# Reading a nanobody interface with a DUF3224 protein

The starting design was a 122-residue nanobody (VHH) that had no reliably predicted way of sitting on its target, a DUF3224 domain-containing protein from Eurotiales. All structures and binding effects here are model predictions, so experiments might show something different.

Target: MALDGLNASVTSSYQMIYLPAGPDFEKDGSAVFVFTDLVESEDFEGRKGSFMTQGTGKFDATTYRVEGTFEIVPRSGKGDLGELFKEGGNGSFSSDGSNPSQVNYRFVLP

Starting nanobody: QVQLVETGGGLVQAGGSLRLSCAASGNIASMNMLGWYRQAPGKQRELVAAIFRNGNRLYADSVQGRFTISRDNAKNAVYLQMNSLTPEDTAVYFCNAAKPRPRDPFGREEYWGQGTQVTVSS

The two are predicted to dock like this:
């Protein structure tokens, strides 16, 4: 998975909890989830390196939207980007209002 | 697994109307999003209209009030009614259907038609 507009790649791990919505709620159901991400970039705000996030989110099957929040794990990264978030951080994500297949991320910079 | 075929395109004078149809080979009732995109020469493909599983609809600003998306689950079809057409609506129109991948809240299974040309003359 790549983060558009951030020039970054993401390696994700999820644990999904689907809500009942029919006979196949993995396919048809809304869900809550917890996740961890490794974010790697050659040019994140002009910085190179990595950091890790952990967070929670939800997927709404009826609107095709996802949203959630995360924290940046302190001292989890490498390079200039790891130094940027050395003490941690936080952020959020949500489906784009004009194109629900697109997800927008917001990071709180130190 | 789902094949989509658009029909209803053609040449129309400005101010006219067209109705696009999208026939599906698979069950569209299970899709989380059904939509119409368009691509004009030299431009990127853009979302024109979408209808979601809960019935809500989304339209690009440029077509709001002129275009109407609808679905007929019994006929396994999606429609785009286009009214008050202008030359700026000239494009290839693509039908799209999407659902999430299991166990991946960001993953998408998307299906596309091959497109139908709409040309609006002045």
């Amino acid at each position: 998975m790549a983060l558009d507009g951030l020039n970054a790649s993401v390696t994700s791990s999820y644990q999904m909890i689907y809500l009942p919505a029919g006979p196949d709620f993995e396919k048809d159901g809304s869900a809550v989830f917890v996740f961890t991400d490794l974010v790697e970039s050659e040019d994140f705000e002009g910085r190179k390196g990595s950091f890790m996030t952990q967070g929670t989110g939800k997927f709404d099957a009826t609107t095709y939207r996802v949203e959630g929040t995360f924290e940046i794990v302190p001292r989890s990264g490498k390079g200039d980007l790891g130094e940027l978030f050395k003490e941690g951080g936080n952020g959020s994500f949500s489906s784009d209002g004009s194109n629900p297949s697109q997800v927008n991320y917001r990071f709180v910079l130190p | 697994q789902v094949q989509l075929v658009e029909t209803g395109g053609g040449l129309v004078q400005a101010g006219g109307s067209l109705r696009l149809s999208c026939a599906a080979s698979g069950n569209i009732a299970s899709m989380n999003m059904l939509g119409w995109y368009r691509q004009a020469p030299g431009k990127q493909r853009e979302l024109v209209a979408a209808i979601f599983r809960n019935g809500n609809r989304l339209y690009a600003d440029s077509v709001q009030g002129r275009f109407t998306i609808s679905r007929d689950n019994a006929k396994n079809a999606v429609y785009l009614q286009m009214n008050s057409l202008t030359p700026e609506d000239t494009a290839v129109y693509f039908c799209n259907a999407a659902k999430p991948r299991p166990r991946d809240p960001f993953g998408r299974e998307e299906y596309w038609g091959q497109g139908t040309q709409v040309t609006v003359s002045s």

Numbering runs sequentially along each chain, without an antibody scheme. Each mutant was made from, and compared with, the template, meaning the best design up to that point.

## CDR3 and CDR2

The first mutant carried R108L in CDR3, where the arginine had no assignable partners because the starting pose was uncertain. The substitution was predicted to weaken binding. The pose remained unresolved, so contacts could not explain the loss.

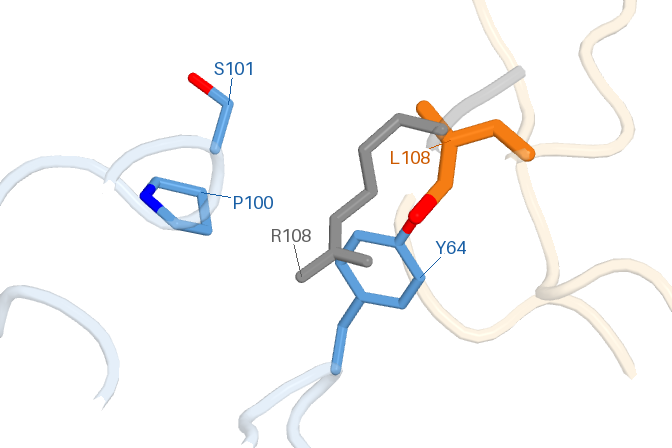
R108L near target Y64, P100 and S101, with the old side chain in gray, the new one in orange and target residues in blue. The close-ups each come from a single predicted structure, whose polar contacts are dashed; some don't hold up in repeat predictions, and the text doesn't count them.

N54D swapped a CDR2 amide, also without known partners, for a similarly shaped acid. Predicted binding hardly moved. No dependable pose emerged, and the starting design remained the template.

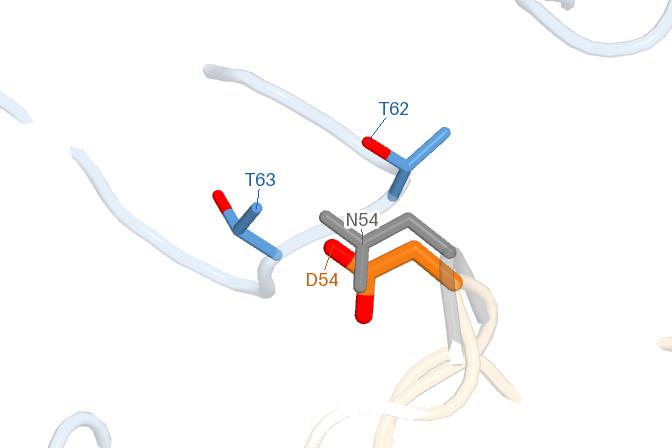
N54D with target T62 and T63.

P100A replaced a CDR3 proline whose contacts were likewise undefined. It was predicted to strengthen binding and became the template. The nanobody now had a discernible pose, with A100 against target F59. Proline restricts the backbone, so removing it may have let CDR3 adopt a shape that fitted the target.

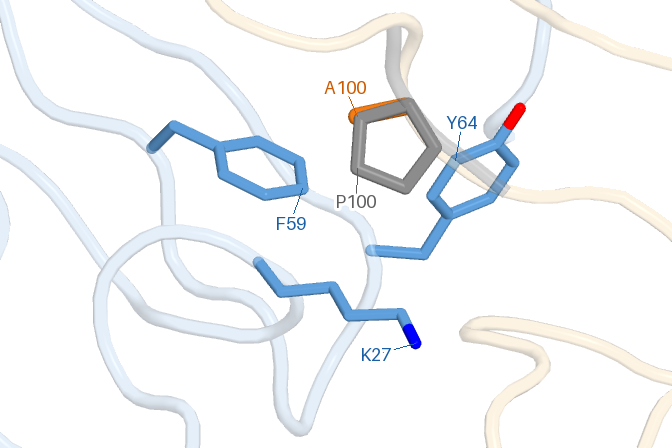
The binder's P100A with target K27, F59 and Y64.

F106L changed a CDR3 ring that lay against a hydrophobic patch on the target's strands, made of Y14, F33, V66, F93 and V103. Binding was predicted to strengthen, and the substitution was kept. L106 retained all those partners except F33. Elsewhere, binder P105 gained target F59, while binder R53 lost its packing with target T62 and binder R103 its salt bridge to target E26. The smaller, more flexible leucine perhaps seated the loop more comfortably while still covering the patch.

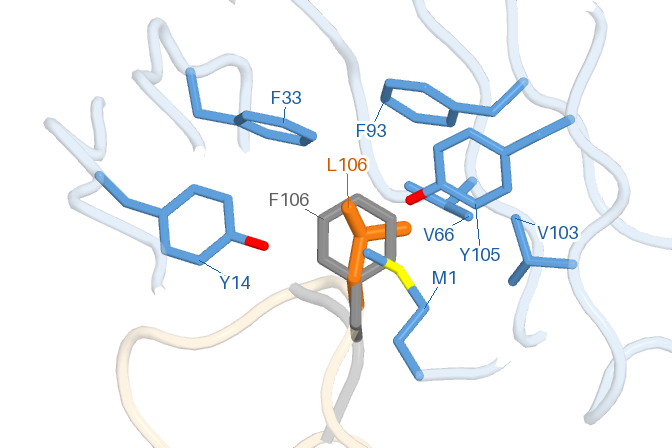
F106L among target Y14, F33, V66, F93 and V103.

R108L was then tried on this template, where the arginine both rested on target Y64 and hydrogen-bonded to it. The substitution was predicted to weaken binding greatly, and the mutant could no longer be placed with confidence. Leucine is shorter and has no hydrogen-bonding group in its side chain, which suggests that this site needed arginine's reach and polar tip.

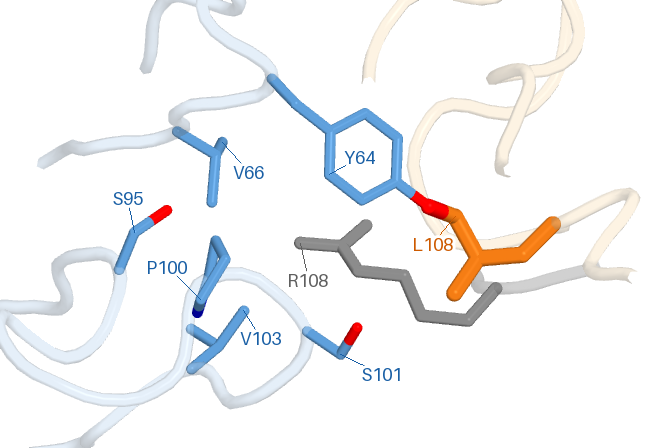
R108L with target Y64, V66, P100 and S101.

## CDR1 and CDR2 around target F59 and P100

N32H altered a CDR1 asparagine that touched target Y64 and hydrogen-bonded to the backbone of target A61. This mutant was predicted to bind more strongly and took over as the template. H32 hydrogen-bonded to the backbone of target D28 instead, and packed against D28, F59, A61 and Y64. Histidine probably suited this junction of loops and aromatic strand residues because it offers a flat ring while remaining polar.

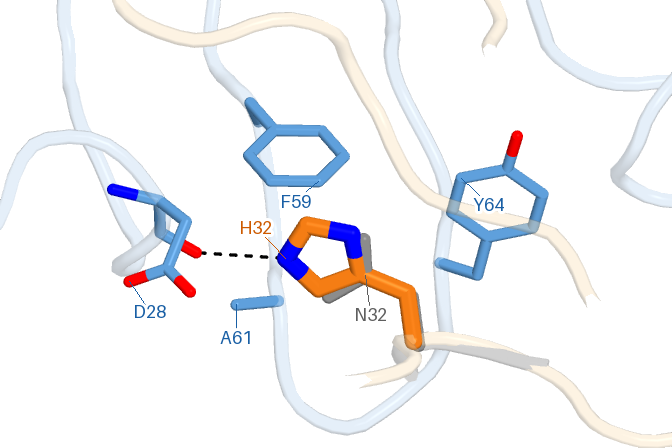
N32H with target D28, F59, A61 and Y64.

In CDR2, L58V shortened a side chain that leaned on target P100. The prediction was weaker binding, so leucine stayed. V58 had no persistent target contact, presumably because it fell short of the proline ring. Binder R53 and N54 gained hydrogen bonds to the target backbone at D28 and T62, respectively, but these apparently did not compensate.

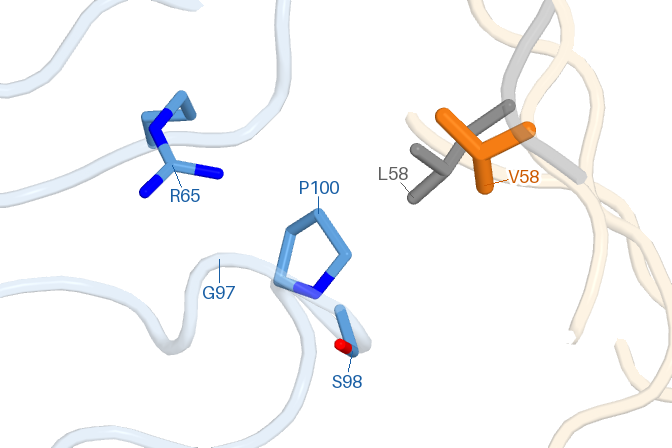
L58V with target R65, G97, S98 and P100.

## CDR3 along the target's strands

P102R put a long, positive side chain in place of a CDR3 proline that only grazed target K27. Predicted binding was essentially unchanged, and the substitution was not kept. R102 merely brushed target Y18, K27 and D28. Binder L106 picked up target M1 and binder R108 bonded to the backbone of target P100, but binder R53 lost its salt bridge to target D28. Gains and losses may have cancelled.

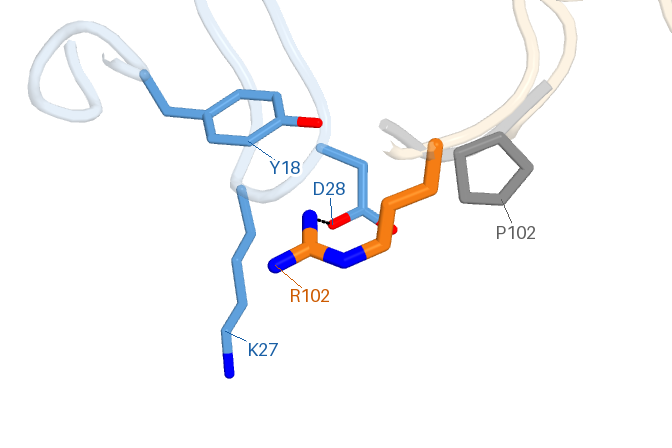
P102R with target Y18, K27 and D28.

L106A trimmed the leucine that, in this template, contacted target V66, F93 and V103. Binding was predicted to weaken sharply, and no trustworthy pose remained. Taken with F106L, this suggests a size optimum: leucine fitted better than phenylalanine, while a lone methyl group covered too little of the hydrophobic patch.

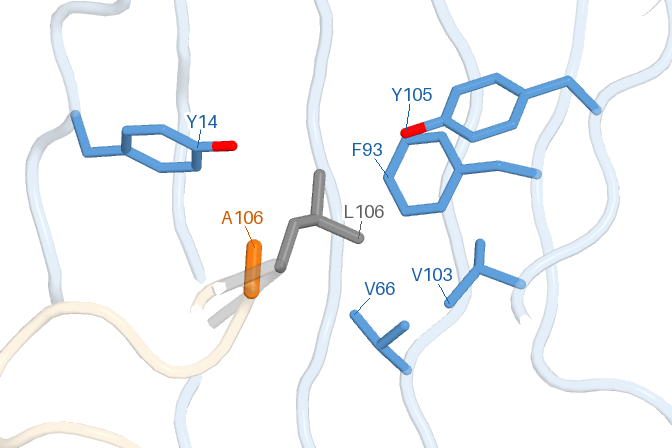
L106A with target Y14, V66, F93, V103 and Y105.

The next mutant combined H32K, R53N, A100M and P105V. In the template, H32 lay against target D28, F59, A61 and Y64, R53 formed a salt bridge with target D28, A100 touched target F59, and P105 covered target Y14, M16, F33 and F59. Together the substitutions were predicted to weaken binding severely, leaving the pose uncertain. Lost ring packing, a lost charge pair or crowding by methionine could each have contributed, but none was tested alone.

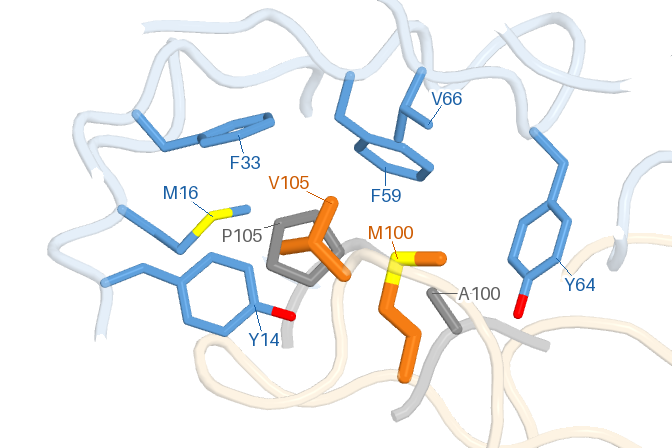
P105V and A100M with target Y14, M16, F33, F59, Y64 and V66.

## Binder position 52 and the wider binding face

F52L exchanged the CDR2 ring that sat against target T63, Y64 and P100 for an aliphatic side chain. It made no appreciable difference to predicted binding, and the template kept F52. L52 held only T63, while binder R53 gained packing and binder N54 a backbone hydrogen bond, both with target T62. An aromatic ring therefore seemed dispensable here, possibly because neighbouring residues took up the slack.

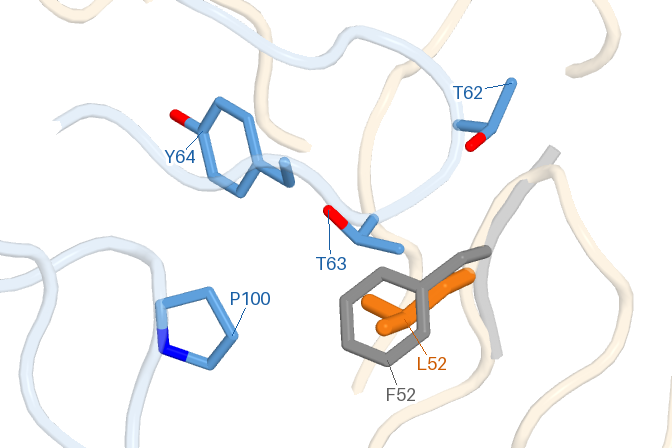
F52L with target T62, T63, Y64 and P100.

F52I, N54D, L106I and R108F came together. On the target, the old residue at 52 touched T63, Y64 and P100, that at 54 touched T62, that at 106 touched V66, F93 and V103, and that at 108 engaged Y64. The set was predicted to weaken binding and was dropped.

The nanobody adopted a different pose. I52 met target V32, T56 and G57, D54 met target T69, I106 met target M52, and F108 met target S13, Y14, Q15 and V34. Losing R108 was a plausible contributor, given the R108L results, but the shift could not be pinned on any single substitution.

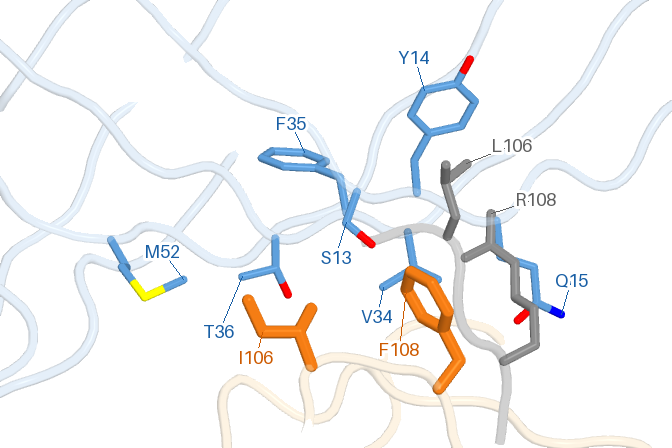
R108F and L106I, with the old binder laid onto the new pose, near target S13, Y14, Q15, V34 and M52.

## The target's acidic loop and its neighbours

Another mutant brought A29R in CDR1 together with P102R, R103D and D104N in CDR3. A29 had no lasting contact, while P102 and D104 skimmed target K27 and Y14, respectively. R103 used its backbone to hydrogen-bond to target Y18 and K27. The combination was predicted to strengthen binding, and all four substitutions entered the template.

R29 lay along target F25 and E26, formed a salt bridge with E26, and hydrogen-bonded to the target backbone at P23, D24 and E26. R102 packed against target Y18 and D28, with a backbone hydrogen bond to the former and a salt bridge to the latter. N104 rested on target Y14, which D103 scarcely reached. Binder N27 gained a hydrogen bond to target E26, and binder R53 gave up its D28 salt bridge while gaining target F25. In the framework, L47 moved from target N99 to P100, and Y37 lost its hydrogen bond to target N99.

Positive charges facing the acidic loop offer a reasonable explanation. However, P102R alone had been neutral, so the credit belongs to the group.

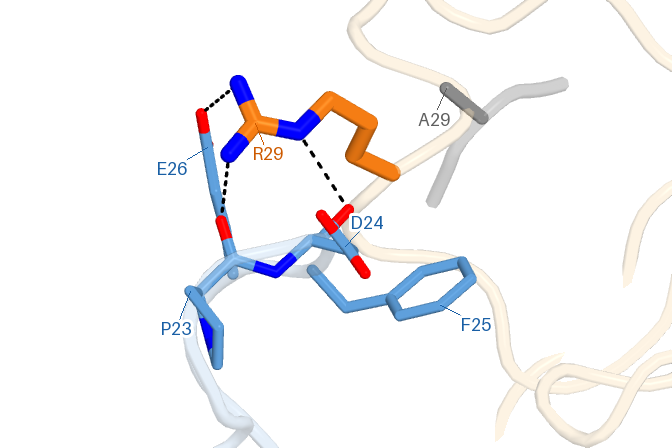
A29R with target P23, D24, F25 and E26.

H32N, L58N, R101P and R102P followed as a set. H32 had packed against target F59, A61 and Y64, and L58 against target P100. R101 lightly touched target Y18, while R102 engaged target Y18 and D28. A large weakening of binding was predicted, with no reliable placement. The set undid the favourable N32H, made a hydrophobic contact polar and put adjacent prolines into CDR3, any of which might have hurt.

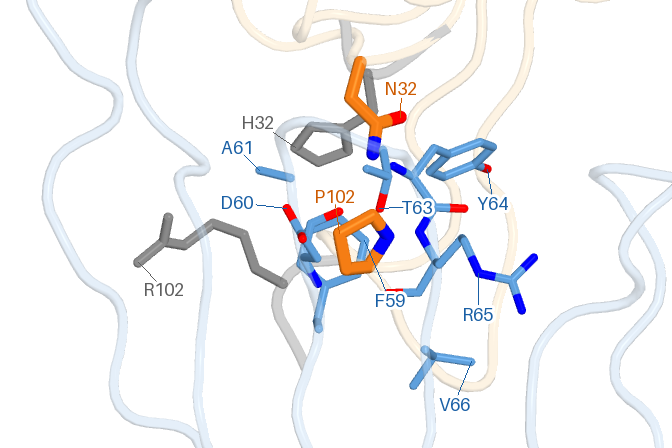
R102P and H32N, with the mutant laid onto the template's pose, near target F59, A61, T63 and Y64.

## CDR2 against the target's loops

R53K changed an arginine that packed against target F25 and T62 and hydrogen-bonded to the target backbone at E26, D28 and T62. It was predicted to weaken binding. K53 made only glancing contact with target D28, A61 and T62. Binder N27 and R29 also lost part of their hold on the acidic loop, although binder L47 regained target N99. Since the charge was preserved, arginine's flat head and multiple hydrogen-bond donors were probably what mattered.

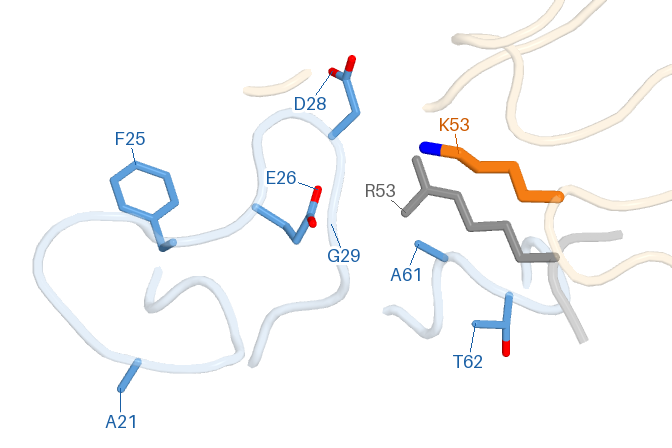
R53K with target F25, E26, D28, A61 and T62.

F52N placed a small amide where phenylalanine still contacted target T63, Y64 and P100. Binding was predicted to weaken substantially. N52 touched target T62 and T63, while binder R29 lost its packing on target E26 and binder R53 its hydrogen bond to that residue's backbone. Leucine had also given up Y64 and P100 without a penalty, albeit on an earlier template, so asparagine's polarity and smaller size were the likelier problem.

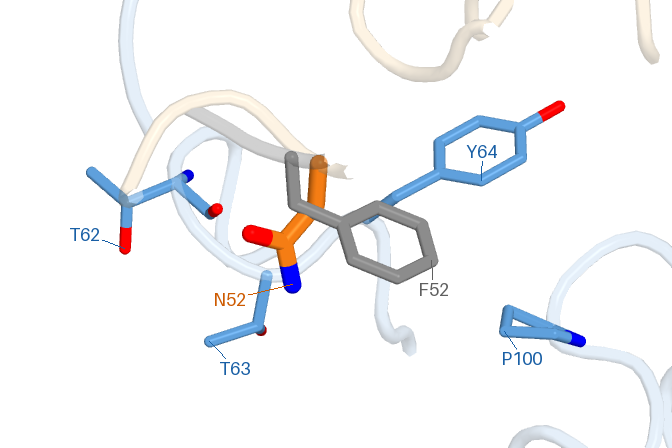
F52N with target T62, T63, Y64 and P100.

## What this target wants from a binder

The best design carried A29R, N32H, P100A, P102R, R103D, D104N and F106L. It was predicted to bind far better than the start, with moderate confidence in the modelled interface.

Final nanobody: QVQLVETGGGLVQAGGSLRLSCAASGNIRSMHMLGWYRQAPGKQRELVAAIFRNGNRLYADSVQGRFTISRDNAKNAVYLQMNSLTPEDTAVYFCNAAKARRDNPLGREEYWGQGTQVTVSS

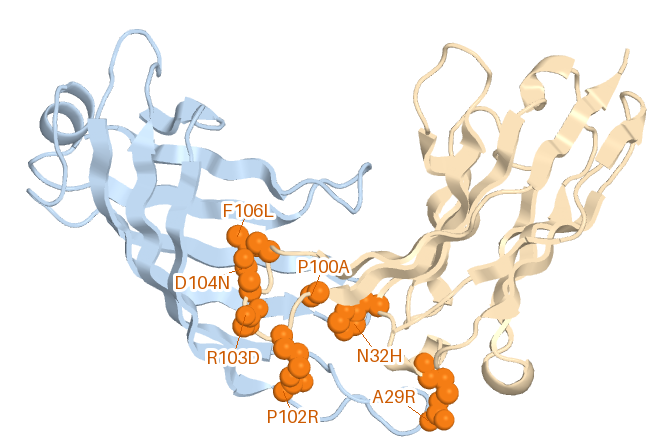
The whole final complex, with the target in pale blue, the binder in pale orange and side chains that differ from the start as orange spheres.

On the target's strands, the predictions favor hydrophobic side chains of well-matched size. Binder position 106 did best with leucine against target Y14, V66, F93 and V103, alongside binder P105 on target Y14, M16 and F33. Near target F59, they favor alanine over proline at binder position 100 and histidine over asparagine at 32.

Around target Y64 and P100, they favor a hydrophobic residue at binder position 52, either phenylalanine or leucine, plus leucine's reach at 58 and a hydrogen-bonding arginine at 108. Facing the acidic loop, they favor arginine at binder position 53. Arginines at 29 and 102 also fit there, though their support comes only from a combination that included R103D and D104N.

The predictions argue against shrinking binder L106 to alanine or L58 to valine, putting asparagine at 52, replacing R108 with leucine, or treating lysine as a stand-in for R53.